# Designing an antibody Fv against ribosomal protein uL23

The target is bacterial large ribosomal subunit protein uL23: MEARDVILRPVVTESSMADIDDKRYTFDVDTRATKTQIKSAIEEIFDVKVIKLNVMNVKGHLKRQGRYSGYTKKRRKAIVTLSADSKEIKLFNEE

The starting heavy (HC) and light (LC) chains, each numbered sequentially: VH: EVQLVESGGGLVQPGGSLRLSCAASGFTVSDYAIHWVRQAPGKGLEWVGALVSDGTAYYNSNLKSRFTISRDTSKNTVYLQMNSLRAEDTAVYYCARADDYYPWGGFDYWGQGTLVTVSS VL: DIQMTQSPSSLSASVGDRVTITCRASESVYFFLSWYQQKPGKAPKLLIYNADRLQSGVPSRFSGSGSGTDFTLTISSLQPEDFATYYCKQSAQLTRTFGQGTKVEIK

In silico complex, binder last:
């Protein structure tokens, strides 16, 4: 799995944007990606140094729409923390 | 076959409102990101905003909160609501599809566009 | 917002020529850069995404290169159907921005 296929999108919320000041960044990642693949992909794509990585799986859940039902898709999130001397990641910045 | 069709364009007075529709076929709109892009006559392309699969909308930072993007999944259609229209909003408006899991990817399918003319 | 500047604004070329168009970003967009072709009266068509990846169904004479702030679209041997306006687009920031366009005309 190539680095560019591992990282799907940045997660942009008020909470995740506030974390940028602490060099913490949240991404949606491929559901099959391992922690090692995620760390390597972030470091390669953005030329940064990751010191901490937390990964969460967001399960699909049953969703009803009138008489029909289906599941929302699974998601995998990664919270990366960069070292103090690392470059910042500038994605979707409005500041 | 993947297809997007815009509709709802026309002539509108300054200060007026208009809702554009982007009807999709060959895929489910809630599985992708749908973007709006406009092009003033004889000018380049300008990104207006997007609605991603989870229902979150993003907008061009240079446009005031005059535009709202929404969808009706039962009609497989995305809307662009435009309020307080100005002459500079005159453009062909396109909707385009992007892979939701790779938002850095390109816009792989586009509609034919619908013309909005804002004039007295 | 990231400003995208294309060079040249227009060019004239003959069938068979090698054509090079550049796109410069005001700050790094990493490799989140795509190229589009637009013919008069038509919607844009995706050619290249992620700086150098060829979209399915696009002829191999089109190629892209670059990262960071400087990007290039190359047409190795211009064909009659390639006369169009070309746009680059960055997607590194919330507000996506396009270059101003490069019109390729037949000589």
């Amino acid at each position: 799995m190539e680095a560019r296929d591992v990282i799907l999108r940045p997660v942009v919320t008020e909470s995740s944007m506030a974390d940028i000041d602490d060099k913490r960044y949240t991404f949606d990642v491929d559901t099959r990606a391992t922690k090692t693949q995620i760390k390597s992909a972030i470091e390669e794509i953005f030329d940064v140094k990751v010191i901490k990585l937390n990964v969460m799986n967001v399960k699909g859940h049953l969703k009803r729409q009138g008489r029909y039902s289906g599941y929302t898709k699974k998601r995998r999130k990664a919270i990366v923390t960069l070292s103090a001397d690392s470059k910042e990641i500038k994605l979707f910045n409005e500041e | 076959e993947v297809q997007l069709v815009e509709s709802g364009g026309g002539l509108v007075q300054p200060g007026g409102s208009l809702r554009l529709s982007c009807a999709a076929s060959g895929f489910t709109v809630s599985d992708y990101a749908i973007h709006w892009v406009r092009q003033a006559p004889g000018k380049g392309l300008e990104w207006v905003g997007a609605l991603v699969s989870d229902g979150t909308a993003y907008y061009n930072s240079n446009l005031k909160s005059r535009f709202t993007i929404s969808r009706d999944t039962s009609k497989n259609t995305v809307y662009l609501q435009m309020n307080s229209l100005r002459a500079e909003d005159t453009a062909v408006y396109y909707c385009a599809r992007a892979d939701d899991y790779y938002p850095w990817g390109g816009f792989d399918y586009w509609g034919q566009g619908t013309l909005v003319t804002v004039s007295s | 917002d990231i400003q995208m500047t294309q060079s040249p604004s227009s060019l004239s070329a003959s069938v068979g020529d090698r054509v090079t168009i550049t796109c410069r970003a005001s700050e790094s967009v990493y490799f989140f850069l795509s190229w589009y072709q637009q013919k008069p009266g038509k919607a844009p068509k995706l050619l290249i995404y992620n700086a150098d990846r060829l979209q399915s169904g696009v002829p191999s004479r089109f190629s892209g290169s670059g990262s960071g702030t400087d990007f290039t679209l190359t047409i190795s041997s211009l064909q009659p159907e390639d006369f169009a306006t070309y746009y680059c687009k960055q997607s590194a920031q919330l507000t996506r921005t396009f270059g101003q366009g490069t019109k390729v005309e037949i000589k």

All structures and effects on binding here are computational predictions, not measurements.

## 1. What does HC p.Ser53Phe do?

Predicted affinity is about the same. Neither serine nor phenylalanine at this CDR-H2 position makes steady contact with the target. HC Asp31 gains a salt bridge to target Lys63, without evident benefit. The starting design remains the template, the best design so far.

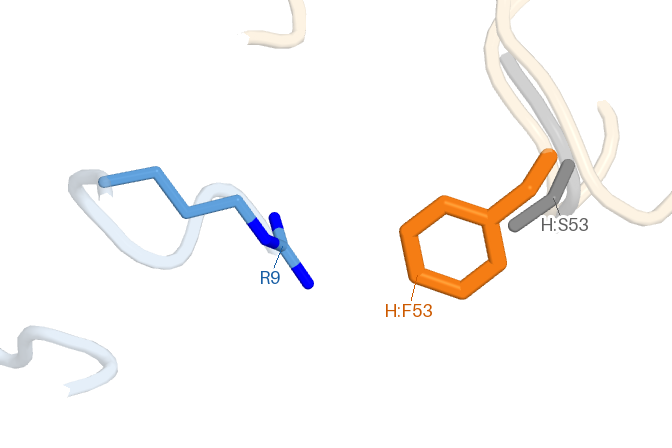
HC p.Ser53Phe and target Arg9, with the old binder overlaid on the new pose; close-ups show old side chains in gray, new ones in orange and target residues in blue. In every panel, a dashed line is a polar contact in that particular model; the description keeps to bonds found in a majority of the models.

## 2. How does LC p.Arg96His fare?

Predicted binding is essentially unchanged. In CDR-L3, arginine only grazes target Phe92, and histidine has no lasting contact, so there may be little to lose at this stage. The template keeps Arg96.

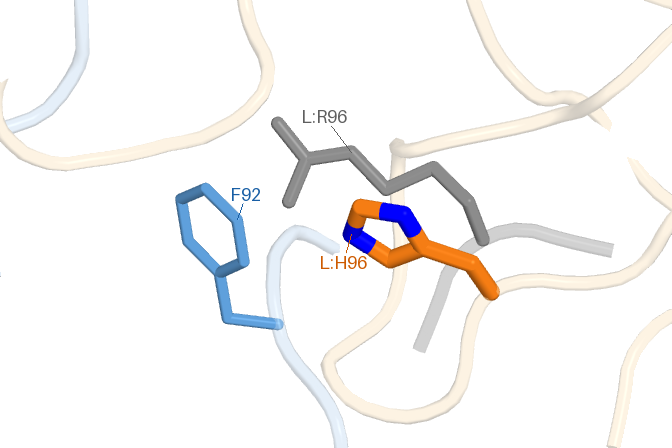
LC p.Arg96His with target Phe92.

## 3. What follows from HC p.Ser53Lys with HC p.Ala98Gly?

The variant is expected to bind about as well as the template. The pose shifts, and the new lysine lies near target Arg75, a potentially repulsive pairing. Position 98 in CDR-H3 has no steady target contact before or after. Neither mutation is kept.

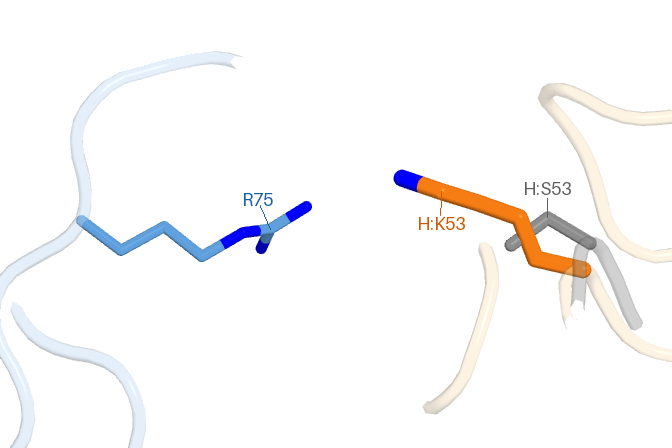
HC p.Ser53Lys and target Arg75, with the old binder overlaid on the new pose.

## 4. What about LC p.Phe31Asn with LC p.Leu94Ile?

Predicted affinity is far lower, and the variant cannot be placed reliably. In the template, Phe31 of CDR-L1 rests against the target's helical Arg4 and Ile45, while Leu94 of CDR-L3 meets target Phe92 and Glu94. Asparagine offers less nonpolar surface, and isoleucine branches closer to the backbone. Either could be responsible, and both are dropped.

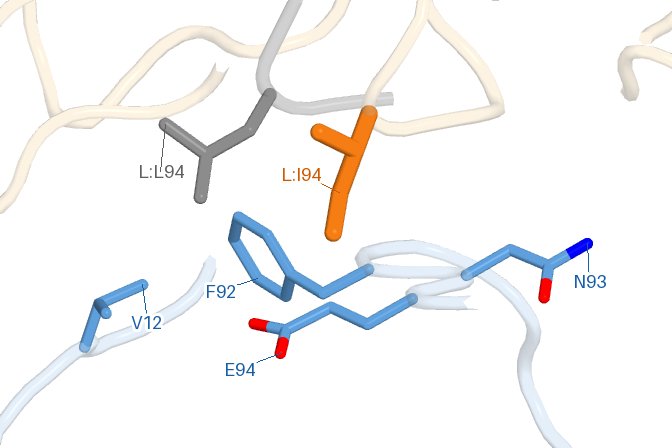
LC p.Leu94Ile with target Val12, Phe92, Asn93 and Glu94.

## 5. How do HC p.Trp104Arg and LC p.Phe32Met perform together?

Predicted binding is stronger. In CDR-H3, tryptophan covers target Ile7, Leu8, Arg9, Pro10 and Leu91, whereas arginine retains only Leu8. In CDR-L1, methionine preserves phenylalanine's contacts with target Phe46 and Leu91. These contacts do not explain the gain, and neither mutation can be credited alone. Both enter the template.

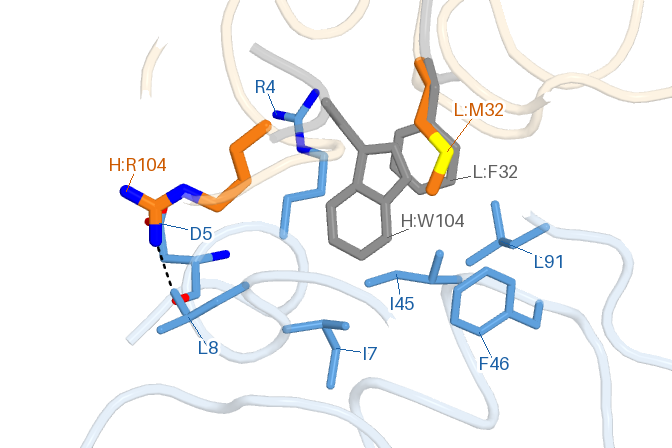
HC p.Trp104Arg and LC p.Phe32Met with target Arg4, Asp5, Ile7, Leu8, Ile45, Phe46 and Leu91.

## 6. What is the effect of LC p.Tyr30Glu?

This variant is expected to be a much weaker binder, and no dependable pose emerges. The CDR-L1 tyrosine lies against target Phe46 and Leu91 and hydrogen-bonds to the backbone of target Lys90. Glutamate removes the ring and brings charge to a hydrophobic patch, probably a poor exchange. Tyr30 stays.

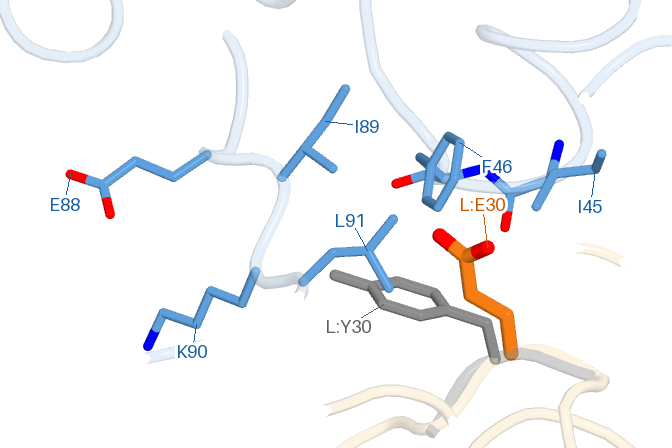
LC p.Tyr30Glu overlaid on the earlier pose, with target Ile45, Phe46, Lys90 and Leu91.

## 7. Where does HC p.Tyr102Asn lead?

Predicted affinity is much lower, with the binding position left uncertain. Tyr102 in CDR-H3 packs against Phe92 in the target's C-terminal loop. A small, polar asparagine probably cannot replace that aromatic contact, and the template keeps tyrosine.

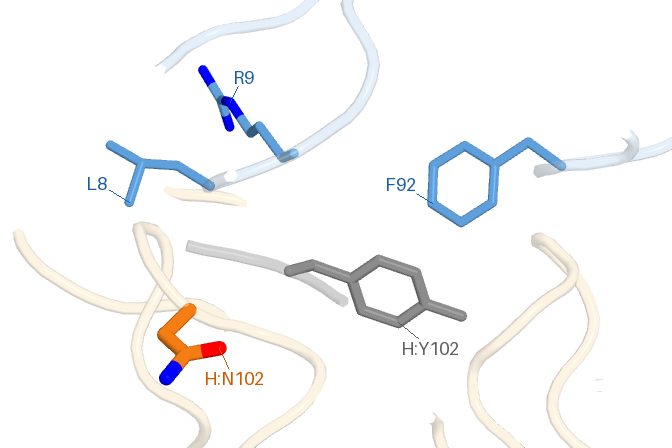
HC p.Tyr102Asn overlaid on the earlier pose, with target Leu8, Arg9 and Phe92.

## 8. How does HC p.Asp54Thr compare?

Predicted binding is weaker. The CDR-H2 aspartate has no steady partner on the target, while threonine brushes target Val12, and HC Tyr102 picks up target Pro10. The added contacts leave the decline unexplained. Asp54 is retained.

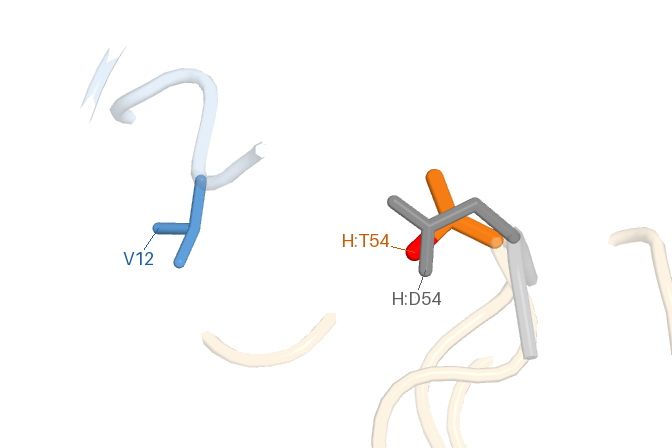
HC p.Asp54Thr and target Val12, with the old binder overlaid on the new pose.

## 9. What happens with LC p.Phe31Tyr?

Predicted affinity holds about level. Tyrosine meets target Arg4 and Ile45 just as phenylalanine does, suggesting that the ring does the work and the hydroxyl is merely tolerated. The template is unchanged.

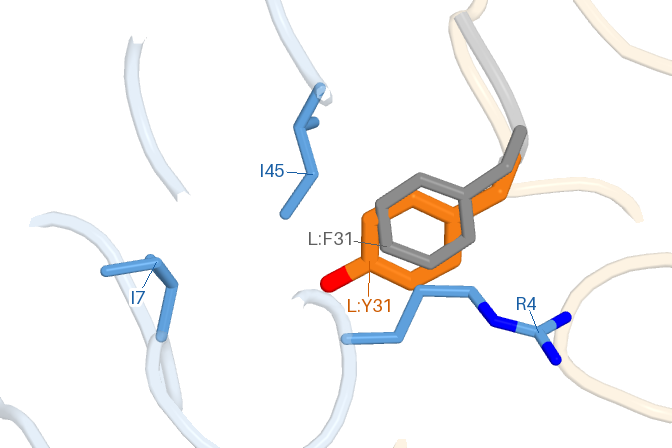
LC p.Phe31Tyr with target Arg4, Ile7 and Ile45.

## 10. What does LC p.Tyr30Trp do?

Predicted binding is far weaker, and the complex has no trustworthy pose. Tryptophan is aromatic, but bulkier than tyrosine and without its hydroxyl. Together with trial 6, this suggests that the site needs both tyrosine's fit against target Phe46 and Leu91 and its hydrogen bond to target Lys90. The mutation is discarded.

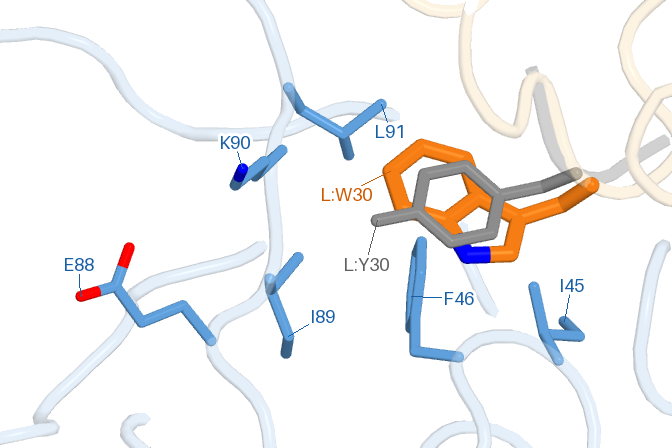
LC p.Tyr30Trp overlaid on the earlier pose, with target Ile45, Phe46, Lys90 and Leu91.

## 11. How does HC p.Pro103Met fare?

The variant is expected to be a stronger binder. In the template, this CDR-H3 proline touches only target Arg9. Methionine reaches target Ile7, Leu8, Arg9, Pro10, Phe46 and Leu91, largely the surface once covered by HC Trp104. It also forms a backbone-to-backbone hydrogen bond with Leu8, in a target strand.

A flexible nonpolar side chain and a backbone NH, which proline lacks, plausibly explain the gain. Nearby, HC Tyr102 gains target Pro10, while LC Met32 loses target Phe46. Met103 joins the template.

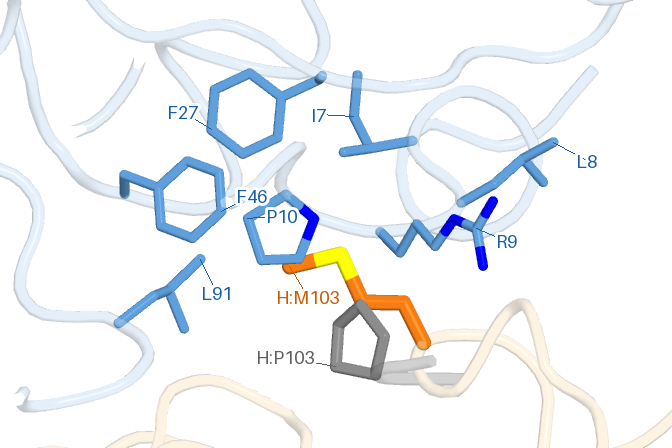
HC p.Pro103Met with target Ile7, Leu8, Arg9, Pro10, Phe46 and Leu91.

## 12. What comes of LC p.Leu94Val?

Predicted affinity is higher. Leucine now contacts target Phe92 and Asn93; valine keeps both and adds target Glu94. The shorter side chain may let the target's tail settle closer to CDR-L3. Framework residue HC Thr73 also gains contact with target Gln65. Val94 is carried forward.

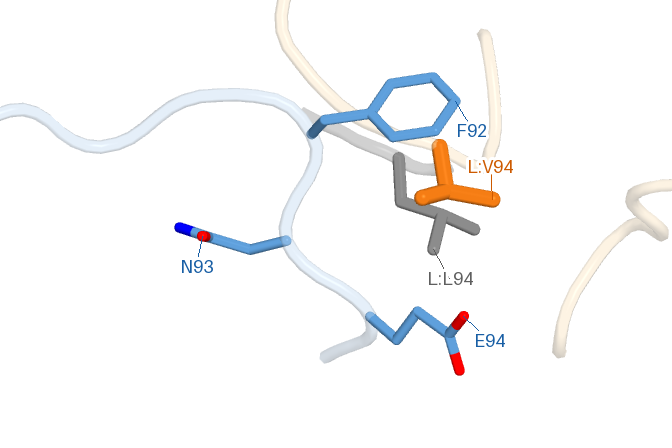
LC p.Leu94Val with target Phe92, Asn93 and Glu94.

## 13. What is the effect of LC p.Asp52Tyr?

Predicted binding is much weaker, and no reliable pose is found. In CDR-L2, Asp52 forms a salt bridge with target Arg4. Tyrosine removes the negative charge and adds bulk, likely disrupting that pairing. The template keeps aspartate.

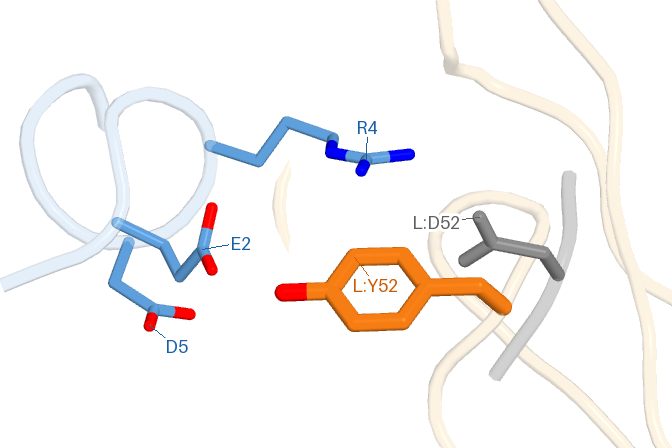
LC p.Asp52Tyr with target Glu2, Arg4 and Asp5.

## 14. What about LC p.Asp52His with LC p.Val94Ile?

The pair is expected to make a far weaker binder, and its placement is uncertain. Histidine cannot supply the negative charge for target Arg4, and isoleucine adds bulk beside target Phe92, Asn93 and Glu94. Trial 13 suggests that losing aspartate could suffice. Ile94 also appears in trial 4, but never alone, so its own effect is unknown. Neither mutation is kept.

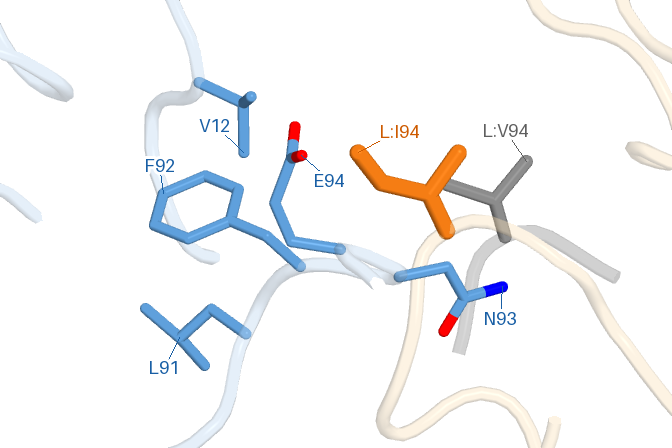
LC p.Val94Ile with target Val12, Leu91, Phe92, Asn93 and Glu94.

## 15. How does LC p.Arg96Leu compare?

Predicted affinity is far lower. Arg96 now packs against target Phe92, whereas leucine makes no steady contact. HC Thr73 also loses target Gln65, and HC Tyr102 loses target Arg9. Histidine is tolerated in trial 2, when arginine only grazes Phe92, so this position may have grown more important as the interface changed. Arg96 stays.

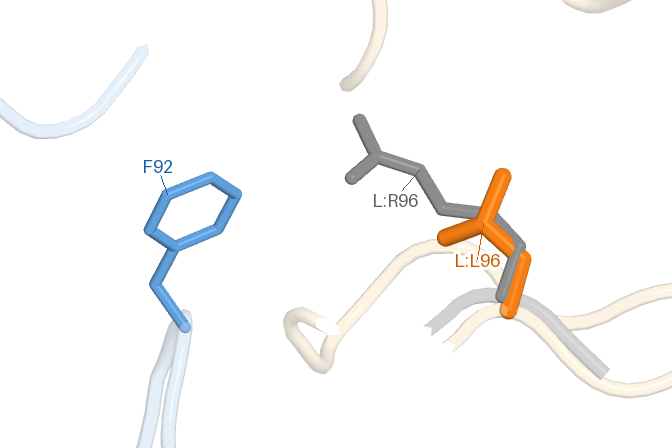
LC p.Arg96Leu with target Phe92.

## 16. What happens with LC p.Met32Phe?

Predicted binding is much weaker. The restored phenylalanine keeps methionine's contact with target Leu91 and adds target Phe46. However, HC Ser30 loses its hydrogen bond to target Gln65, HC Thr73 loses contact with that same residue, and HC Tyr58 parts from target Phe92. The rigid ring may fit locally at the expense of the heavy chain's seating. The template keeps Met32.

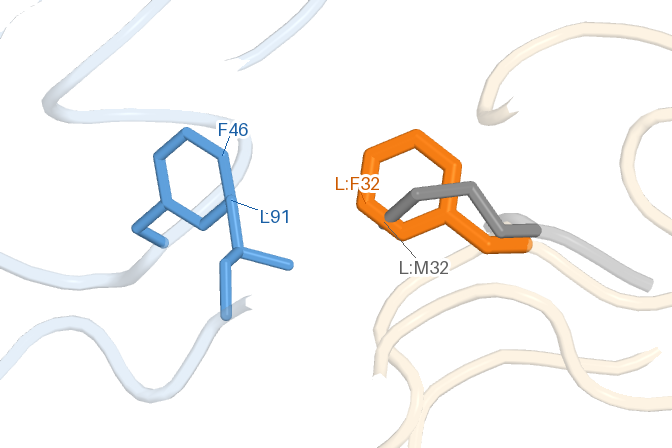
LC p.Met32Phe with target Phe46 and Leu91.

## What does this target want from a binder?

The best design comes from trial 12 and carries HC p.Pro103Met, HC p.Trp104Arg, LC p.Phe32Met and LC p.Leu94Val. Its modelled interface is confident, and its predicted binding is far stronger than the starting design's.

Its sequence is: VH: EVQLVESGGGLVQPGGSLRLSCAASGFTVSDYAIHWVRQAPGKGLEWVGALVSDGTAYYNSNLKSRFTISRDTSKNTVYLQMNSLRAEDTAVYYCARADDYYMRGGFDYWGQGTLVTVSS VL: DIQMTQSPSSLSASVGDRVTITCRASESVYFMLSWYQQKPGKAPKLLIYNADRLQSGVPSRFSGSGSGTDFTLTISSLQPEDFATYYCKQSAQVTRTFGQGTKVEIK

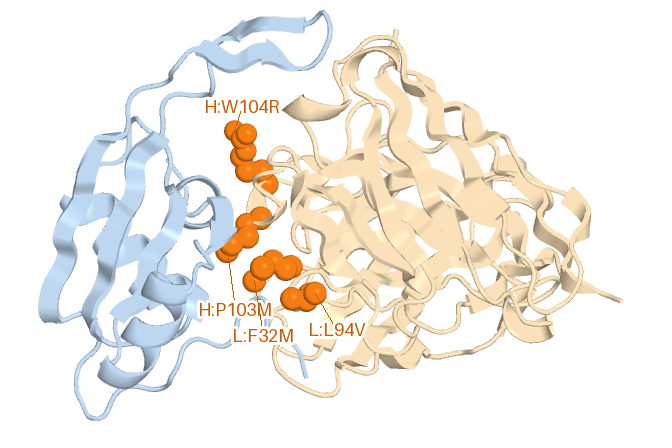
The final complex, with the target pale blue, the binder pale orange and side chains that differ from the start as orange spheres.

The predictions favor flexible, nonpolar coverage of the target's Ile7–Pro10 stretch and Leu91. Methionine suits HC 103, where it also bonds to the backbone of target Leu8, and LC 32 beside target Leu91. HC Arg104 accompanies them, though its own contribution is unresolved.

Around target Ile45 and Phe46, they favor tyrosine at LC 30, hydrogen-bonded to the backbone of target Lys90, and phenylalanine or tyrosine at LC 31. Target Phe92 and its neighbors are best served by aromatic HC Tyr102, long LC Arg96 and compact LC Val94. At the target's N-terminal end, LC Asp52 supplies a negative charge for Arg4, while LC Arg53, never varied, pairs with target Glu2 and Asp5.

The predictions argue against replacing LC Tyr30 or LC Asp52, and against asparagine at HC 102, threonine at HC 54 and, in the final setting, leucine at LC 96 or phenylalanine at LC 32. Extra local contact alone is a poor guide, since it can come with losses elsewhere in the interface.